Substitutions in a minibinder against PRTRC system protein E

The target is PRTRC system protein E from Bryobacterales.

Target sequence: MDLKVYYQKLRETEGAISEPFVVIISLPTPDGGRAGLAAEAPKEVAARMIVNGRARLATEEEAEQFREATARAQRAAEEAALAERIQVTVVTEAEAKKGQGGPQAIRGK

Starting binder sequence: HSLKERFLEELRRALEELAERYLEEIKKQDSVDFRRFRELFKRIVSRYLEREADEFSPEELKEIREALQEMYEELVEEMIRRLAQ

The two are predicted to dock like this:
Amino acid sequence: MDLKVYYQKLRETEGAISEPFVVIISLPTPDGGRAGLAAEAPKEVAARMIVNGRARLATEEEAEQFREATARAQRAAEEAALAERIQVTVVTEAEAKKGQGGPQAIRGK
Amino acid sequence: HSLKERFLEELRRALEELAERYLEEIKKQDSVDFRRFRELFKRIVSRYLEREADEFSPEELKEIREALQEMYEELVEEMIRRLAQ
Repeated sequence: MDLKVYYQKLRETEGAISEPFVVIISLPTPDGGRAGLAAEAPKEVAARMIVNGRARLATEEEAEQFREATARAQRAAEEAALAERIQVTVVTEAEAKKGQGGPQAIRGK
Repeated sequence: HSLKERFLEELRRALEELAERYLEEIKKQDSVDFRRFRELFKRIVSRYLEREADEFSPEELKEIREALQEMYEELVEEMIRRLAQ
């Protein structure tokens, strides 16, 4: 591809993306890249990947599905972190009452 | 190397480590969201700049911000490539 044509396409593609982030779907590539990876990426990265044939813009339906999946994952992660924090608090309070006979629960992993 | 170049080298190493940790975390997930990475990236940059920004001219700060934008884009693109492999 001519470099002038490449940079013209890049500017046009980036300019068509109004939001700072956009959902893209990976495309299969000759070097082994796999199709179907959904990612929300900065528009500059998205534009380069689209022009290079490594990704396409998600449809509105795909973007909504991605945002719903991301929201579910985020809530699950927050719930797990809250549960772990409650457990650490309970152990720390028990250790304070007993005079600290146990291991340091703060670093428990 | 200049003060600016050493600052950027040190910051790049920290941001590359962030990217490696972030990639390991998102490999466990079905969806890949780089908005959170941007927030973590900015937090590290802010910590480093708090210590040394006063030592840079406005022009040097502009160059630093441009270099950091390029680093950010490179790291995100690299993570996407590795996830697609």

All structures and effects on binding described here are computed rather than measured, and may be mistaken.

1. Alanine in place of Arg35, in the binder's second helix, is predicted to be deleterious relative to the starting design. The arginine lies against target Phe21 and Glu40 and forms a salt bridge with the latter. The variant cannot be placed reliably on the target, but alanine has neither the reach nor the charge for these interactions, which probably explains the loss.

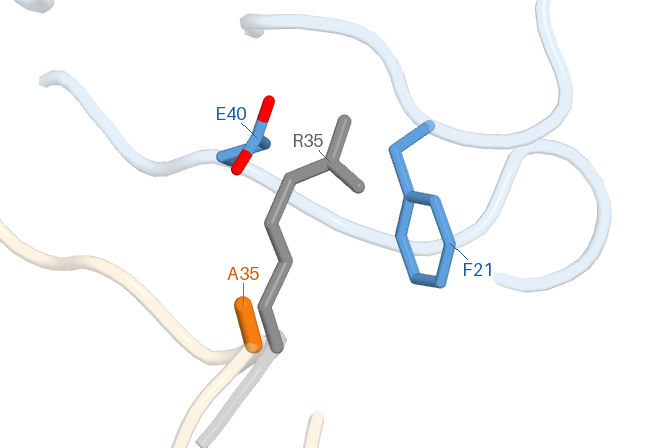
Alanine in place of binder Arg35, with the old side chain in gray, the new one in orange, and target Phe21 and Glu40 in blue. Only one of the repeated predictions is pictured each time, with dashes for its possible hydrogen bonds; the text counts only contacts that most of the models share.

2. With aspartate in place of Glu73, in the binder's third helix, predicted affinity decreases. The glutamate rests on Glu44 and Val45 of a target helix and pairs with target Arg48, despite the like charge of Glu44. No dependable model of the new complex emerges. Aspartate keeps the charge but is one methylene shorter, suggesting that reach matters here.

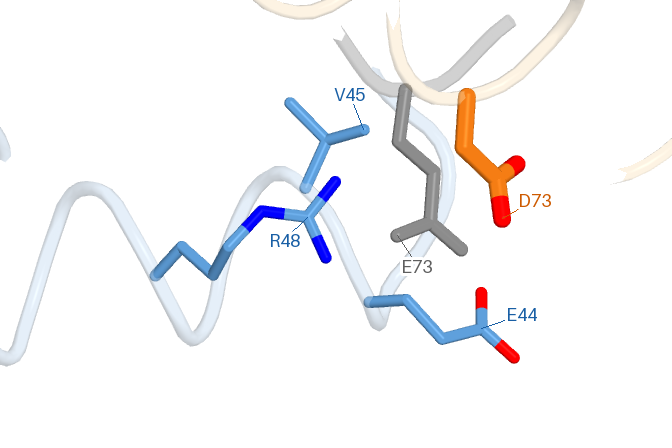
Aspartate in place of binder Glu73, with target Glu44, Val45 and Arg48.

3. A design with tyrosine in place of Arg38 and valine in place of Gln85 is expected to be a weaker binder. In the starting binder, Arg38 of the second helix contacts target Phe21, and the C-terminal Gln85 makes a backbone hydrogen bond with Arg34 in a target loop. The new binding mode is uncertain, and the effects of the two substitutions cannot be separated.

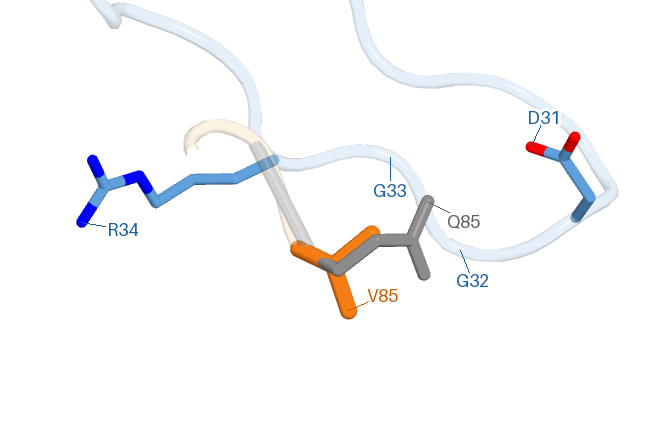
Valine in place of binder Gln85, with target Asp31, Gly32, Gly33 and Arg34.

4. Tyrosine in place of binder Gln85, on its own, is predicted to diminish binding. An aromatic ring may fit less easily than a flexible amide beside the polar target loop containing Arg34. The complex is too uncertain to show whether the terminal hydrogen bond survives.

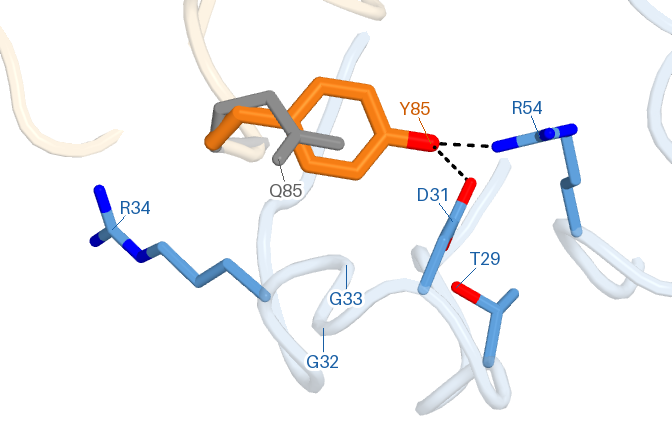
Tyrosine in place of binder Gln85, with target Thr29, Asp31 to Arg34, and Arg54.

5. Tryptophan in place of Phe34, together with arginine in place of Glu77, is predicted to be severely damaging. Binder Phe34, in the loop after the strand, shares a backbone hydrogen bond with target Glu40. Binder Glu77, in the third helix, touches target Val45 and forms a salt bridge with target Arg48. Tryptophan might crowd the backbone pairing and arginine might repel Arg48, but there is no reliable structure to support either explanation. The starting design remains the best so far.

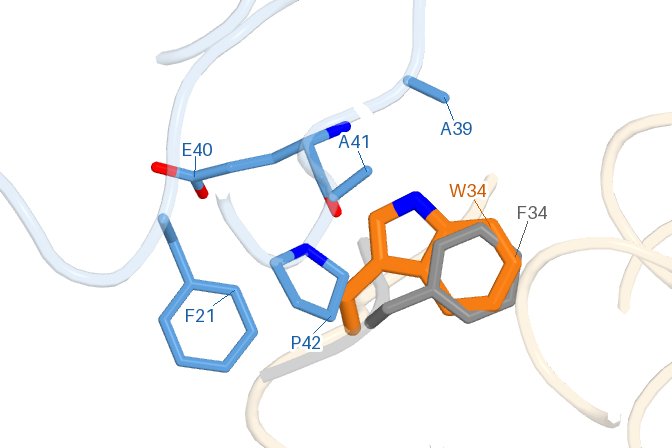
Tryptophan in place of binder Phe34, with the variant laid onto the earlier design's pose beside target Phe21 and Ala39 to Pro42.

6. Lysine in place of Asp30, in the loop before the binder's strand, is predicted to be beneficial. Neither residue makes a persistent contact with the target, so the contacts do not explain the gain from this charge reversal. Lys30 is carried forward in the new best design so far.

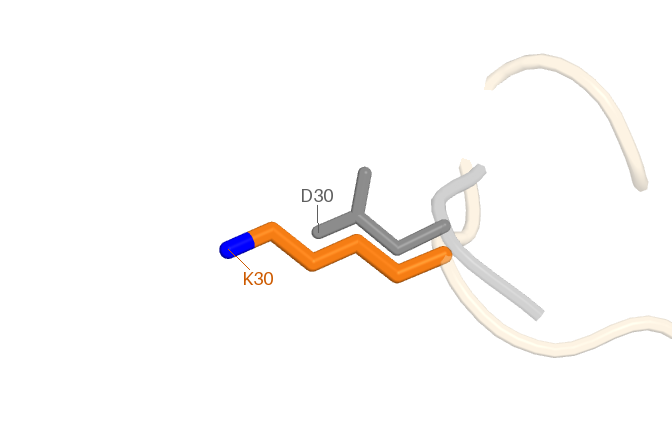
Lysine in place of binder Asp30, with no target residue close enough to be drawn.

7. Phenylalanine in place of binder Arg38 lowers predicted affinity. The arginine lies against target Phe21, whereas the new ring finds no lasting partner on the target. Aromatic rings can associate favorably, but the geometry here may suit them poorly, which would also fit the earlier design containing Tyr38.

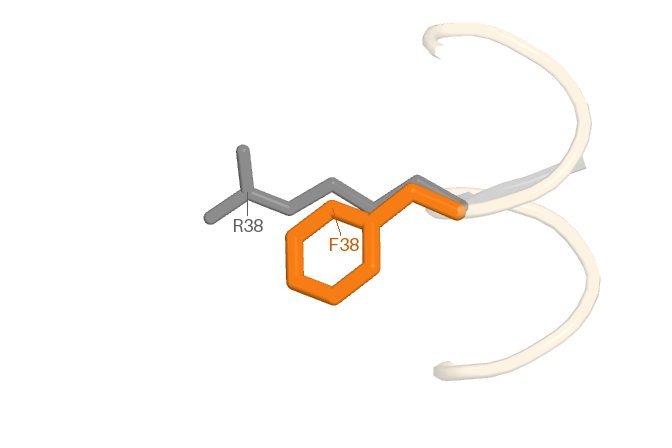
Phenylalanine in place of binder Arg38, with the old binder laid onto the new pose and no target residue near enough to be drawn.

8. Alanine in place of Ser31, combined with aspartate in place of Arg38, is predicted to boost binding. In the binder's strand, Ser31 rests on target Phe66, while alanine only grazes target Ala69 and Thr70. Asp38 preserves the contact with target Phe21, which therefore needs no positive charge. Elsewhere, binder Arg81 comes near the like-charged target Arg54. These contacts offer no clear reason for the gain, and neither substitution can be credited alone. Both are retained.

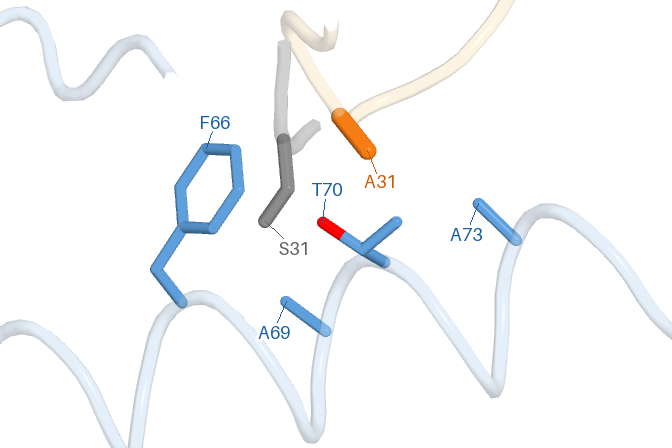
Alanine in place of binder Ser31, with target Phe66, Ala69, Thr70 and Ala73.

9. Asparagine in place of Glu73 is expected to give a weaker binder than the best design so far. The neutral amide still touches target Val45 and avoids the like charge of target Glu44, but gives up the packing on Glu44 and the salt bridge with target Arg48. Binder Val76 also loses contact with target Pro42, and binder Ala84 loses a hydrogen bond to target Arg34. Taken with the aspartate result, this suggests that position 73 needs both length and negative charge.

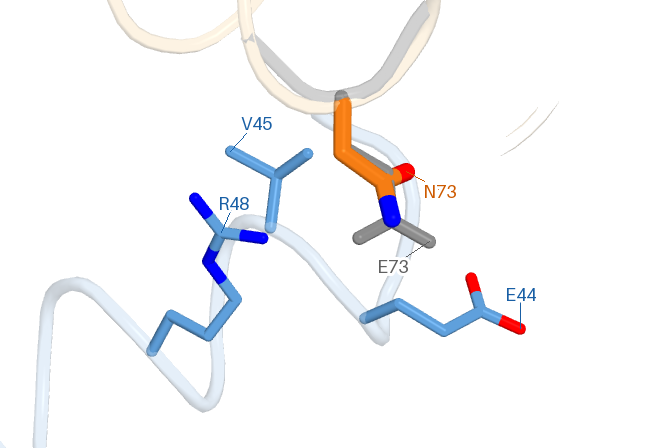
Asparagine in place of binder Glu73, with the old binder laid onto the new pose beside target Glu44, Val45 and Arg48.

10. With leucine in place of binder Phe34, predicted affinity decreases sharply. Leucine contacts target Glu40 and Ala41, but the backbone hydrogen bond with Glu40 disappears. Binder Val76 leaves target Pro42, while binder Ala84 gains a contact with target Leu37. Since a side-chain change removes a main-chain bond, the phenyl ring may help hold the binder's backbone in position against the target strand.

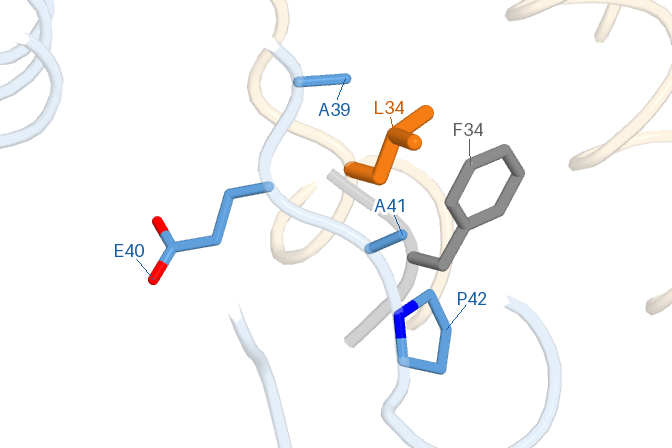
Leucine in place of binder Phe34, with target Ala39, Glu40, Ala41 and Pro42.

11. Histidine in place of Phe34 and isoleucine in place of Ala84 are together predicted to be strongly deleterious. Both original residues make backbone hydrogen bonds, Phe34 with target Glu40 and Ala84, at the end of the third helix, with target Arg34. The variant has no trustworthy placement. A smaller, polar ring may be a poor substitute for phenylalanine, although the branched isoleucine could also contribute.

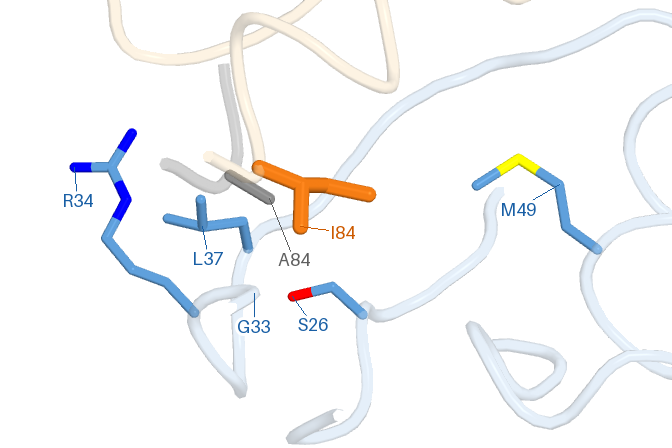
Isoleucine in place of binder Ala84, with target Ser26, Gly33, Arg34, Leu37 and Met49.

12. Aspartate in place of binder Glu77 is predicted to be neutral. Glutamate pairs with target Arg48 and lies against target Met49, whereas aspartate forms a salt bridge with target Arg54. A hydrogen bond between binder Ala84 and target Arg34 is also lost. With another arginine within reach, the shorter acid may simply trade one partner for another. The best design so far keeps Glu77.

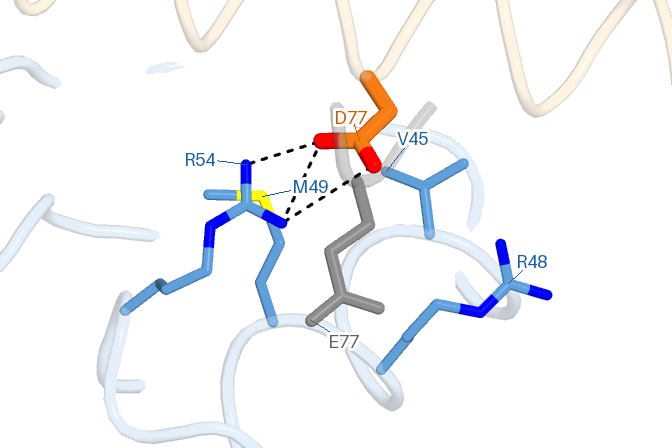
Aspartate in place of binder Glu77, with target Val45, Arg48, Met49 and Arg54.

13. Aspartate in place of Glu74, also in the binder's third helix, is predicted to be advantageous. The glutamate only brushes target Arg48, but aspartate forms a salt bridge with it, perhaps because the shorter side chain holds its carboxylate in a better position. Binder Ala84 again loses a hydrogen bond to target Arg34, although the two backbones remain paired, so that bond appears dispensable. Asp74 is carried forward.

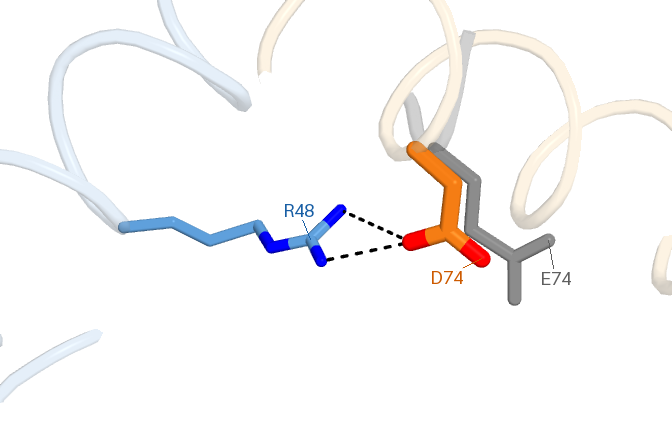
Aspartate in place of binder Glu74, with target Arg48.

14. A design with methionine in place of Arg35 and histidine in place of Tyr72 is expected to be a much weaker binder. Methionine lies against target Phe21 and Glu40 but cannot form the salt bridge. In the third helix, Tyr72 rests on target Pro42, which the smaller histidine scarcely reaches. The binder shifts, bringing its Glu25 into a salt bridge with target Arg85 and its Phe34 against target Ala39 and Glu40. These additions apparently fail to offset the losses, for which either substitution or both may be responsible.

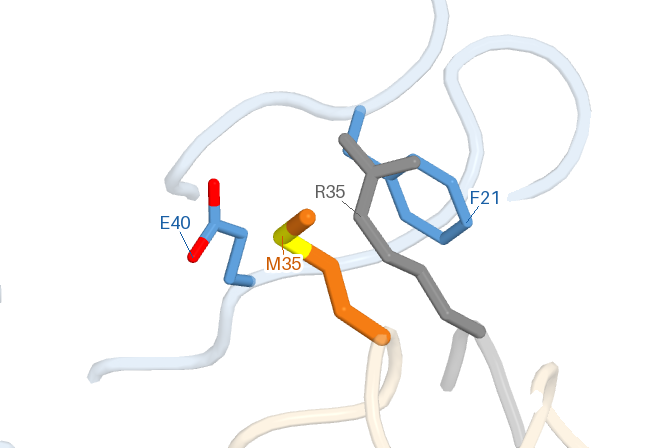
Methionine in place of binder Arg35, with target Phe21 and Glu40.

15. With methionine in place of Ala31 and serine in place of Asp33, both in the binder's strand, predicted affinity increases. Ala31 contacts target Phe66 and Thr70 in the preceding best design, and the longer methionine lies against Phe66 and Ala69. Serine replaces a like-charge encounter with target Glu40 by a hydrogen bond. Binder Lys30 and Val32 gain backbone hydrogen bonds with target Ala38, and binder Arg35 settles against Glu40. Relieved repulsion, nonpolar packing and extended strand pairing may all help, but neither substitution is tested alone. Both are kept.

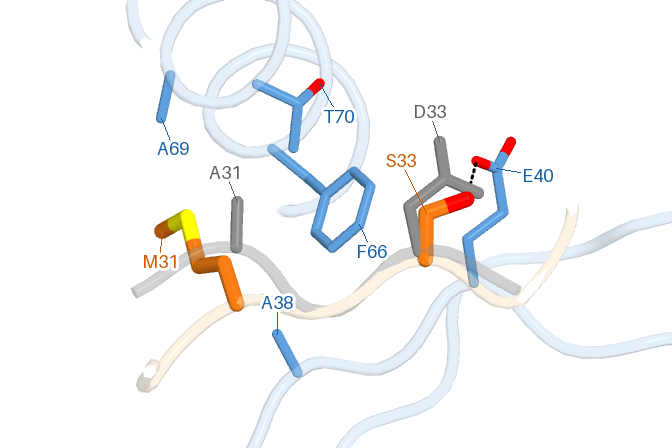
Methionine in place of binder Ala31 and serine in place of binder Asp33, with target Ala38, Glu40, Phe66, Ala69 and Thr70.

16. Arginine in place of Glu25, in the binder's first helix, is predicted to be tolerated, with little change in binding. Neither side chain engages the target consistently in this binding mode, which probably explains why the charge matters so little. The substitution is not retained.

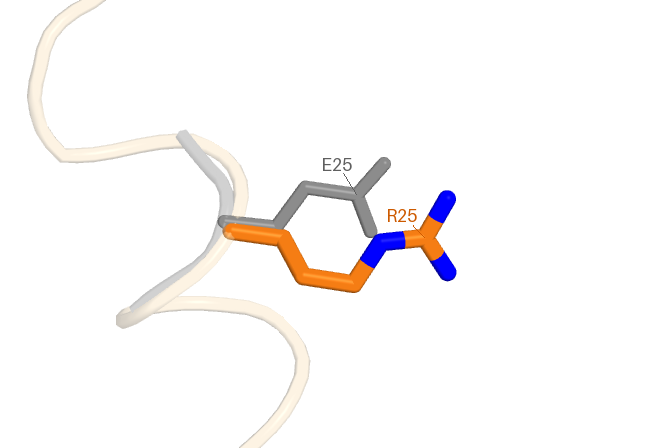
Arginine in place of binder Glu25, with no target residue close enough to be drawn.

The best design overall is design 15, which differs from the start by Lys30, Met31, Ser33, Asp38 and Asp74. It is expected to be a much stronger binder than the starting design, and its interface is modelled with confidence.

Final binder sequence: HSLKERFLEELRRALEELAERYLEEIKKQKMVSFRRFDELFKRIVSRYLEREADEFSPEELKEIREALQEMYEDLVEEMIRRLAQ

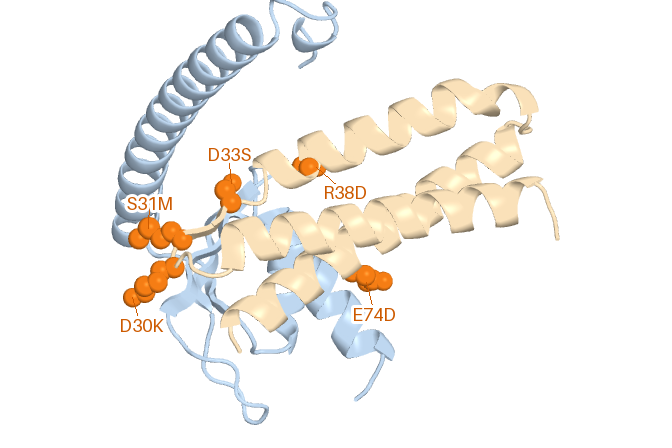
The whole final complex, with the target in pale blue, the binder in pale orange, and the side chains that differ from the start as orange spheres.

The predictions favor a binder whose backbone at positions 30, 32 and 34 pairs with the target strand at Ala38 and Glu40. Phenylalanine is preferred at binder position 34, and lysine over aspartate at 30. Around target Glu40, the favored arrangement is a small, uncharged hydrogen-bonding residue at binder position 33 and arginine at 35, accompanied by a nonpolar side chain at 31 against target Phe66.

Along the binder's third helix, the predictions favor acids facing target Arg48: glutamate at 73, aspartate at 74, and glutamate at 77, where aspartate does about as well by turning to target Arg54. In the final model, binder Tyr72, Val76, Ile80 and Leu83 cover target Pro42, Val45, Met49 and Leu37, respectively, although none is varied alone. Binder Ala84 and Gln85 hold the target loop at Arg34 through backbone hydrogen bonds. The predictions argue against replacing binder Phe34, removing the charge of Arg35, shortening or neutralizing Glu73, and placing aromatic rings at binder positions 38 or 85.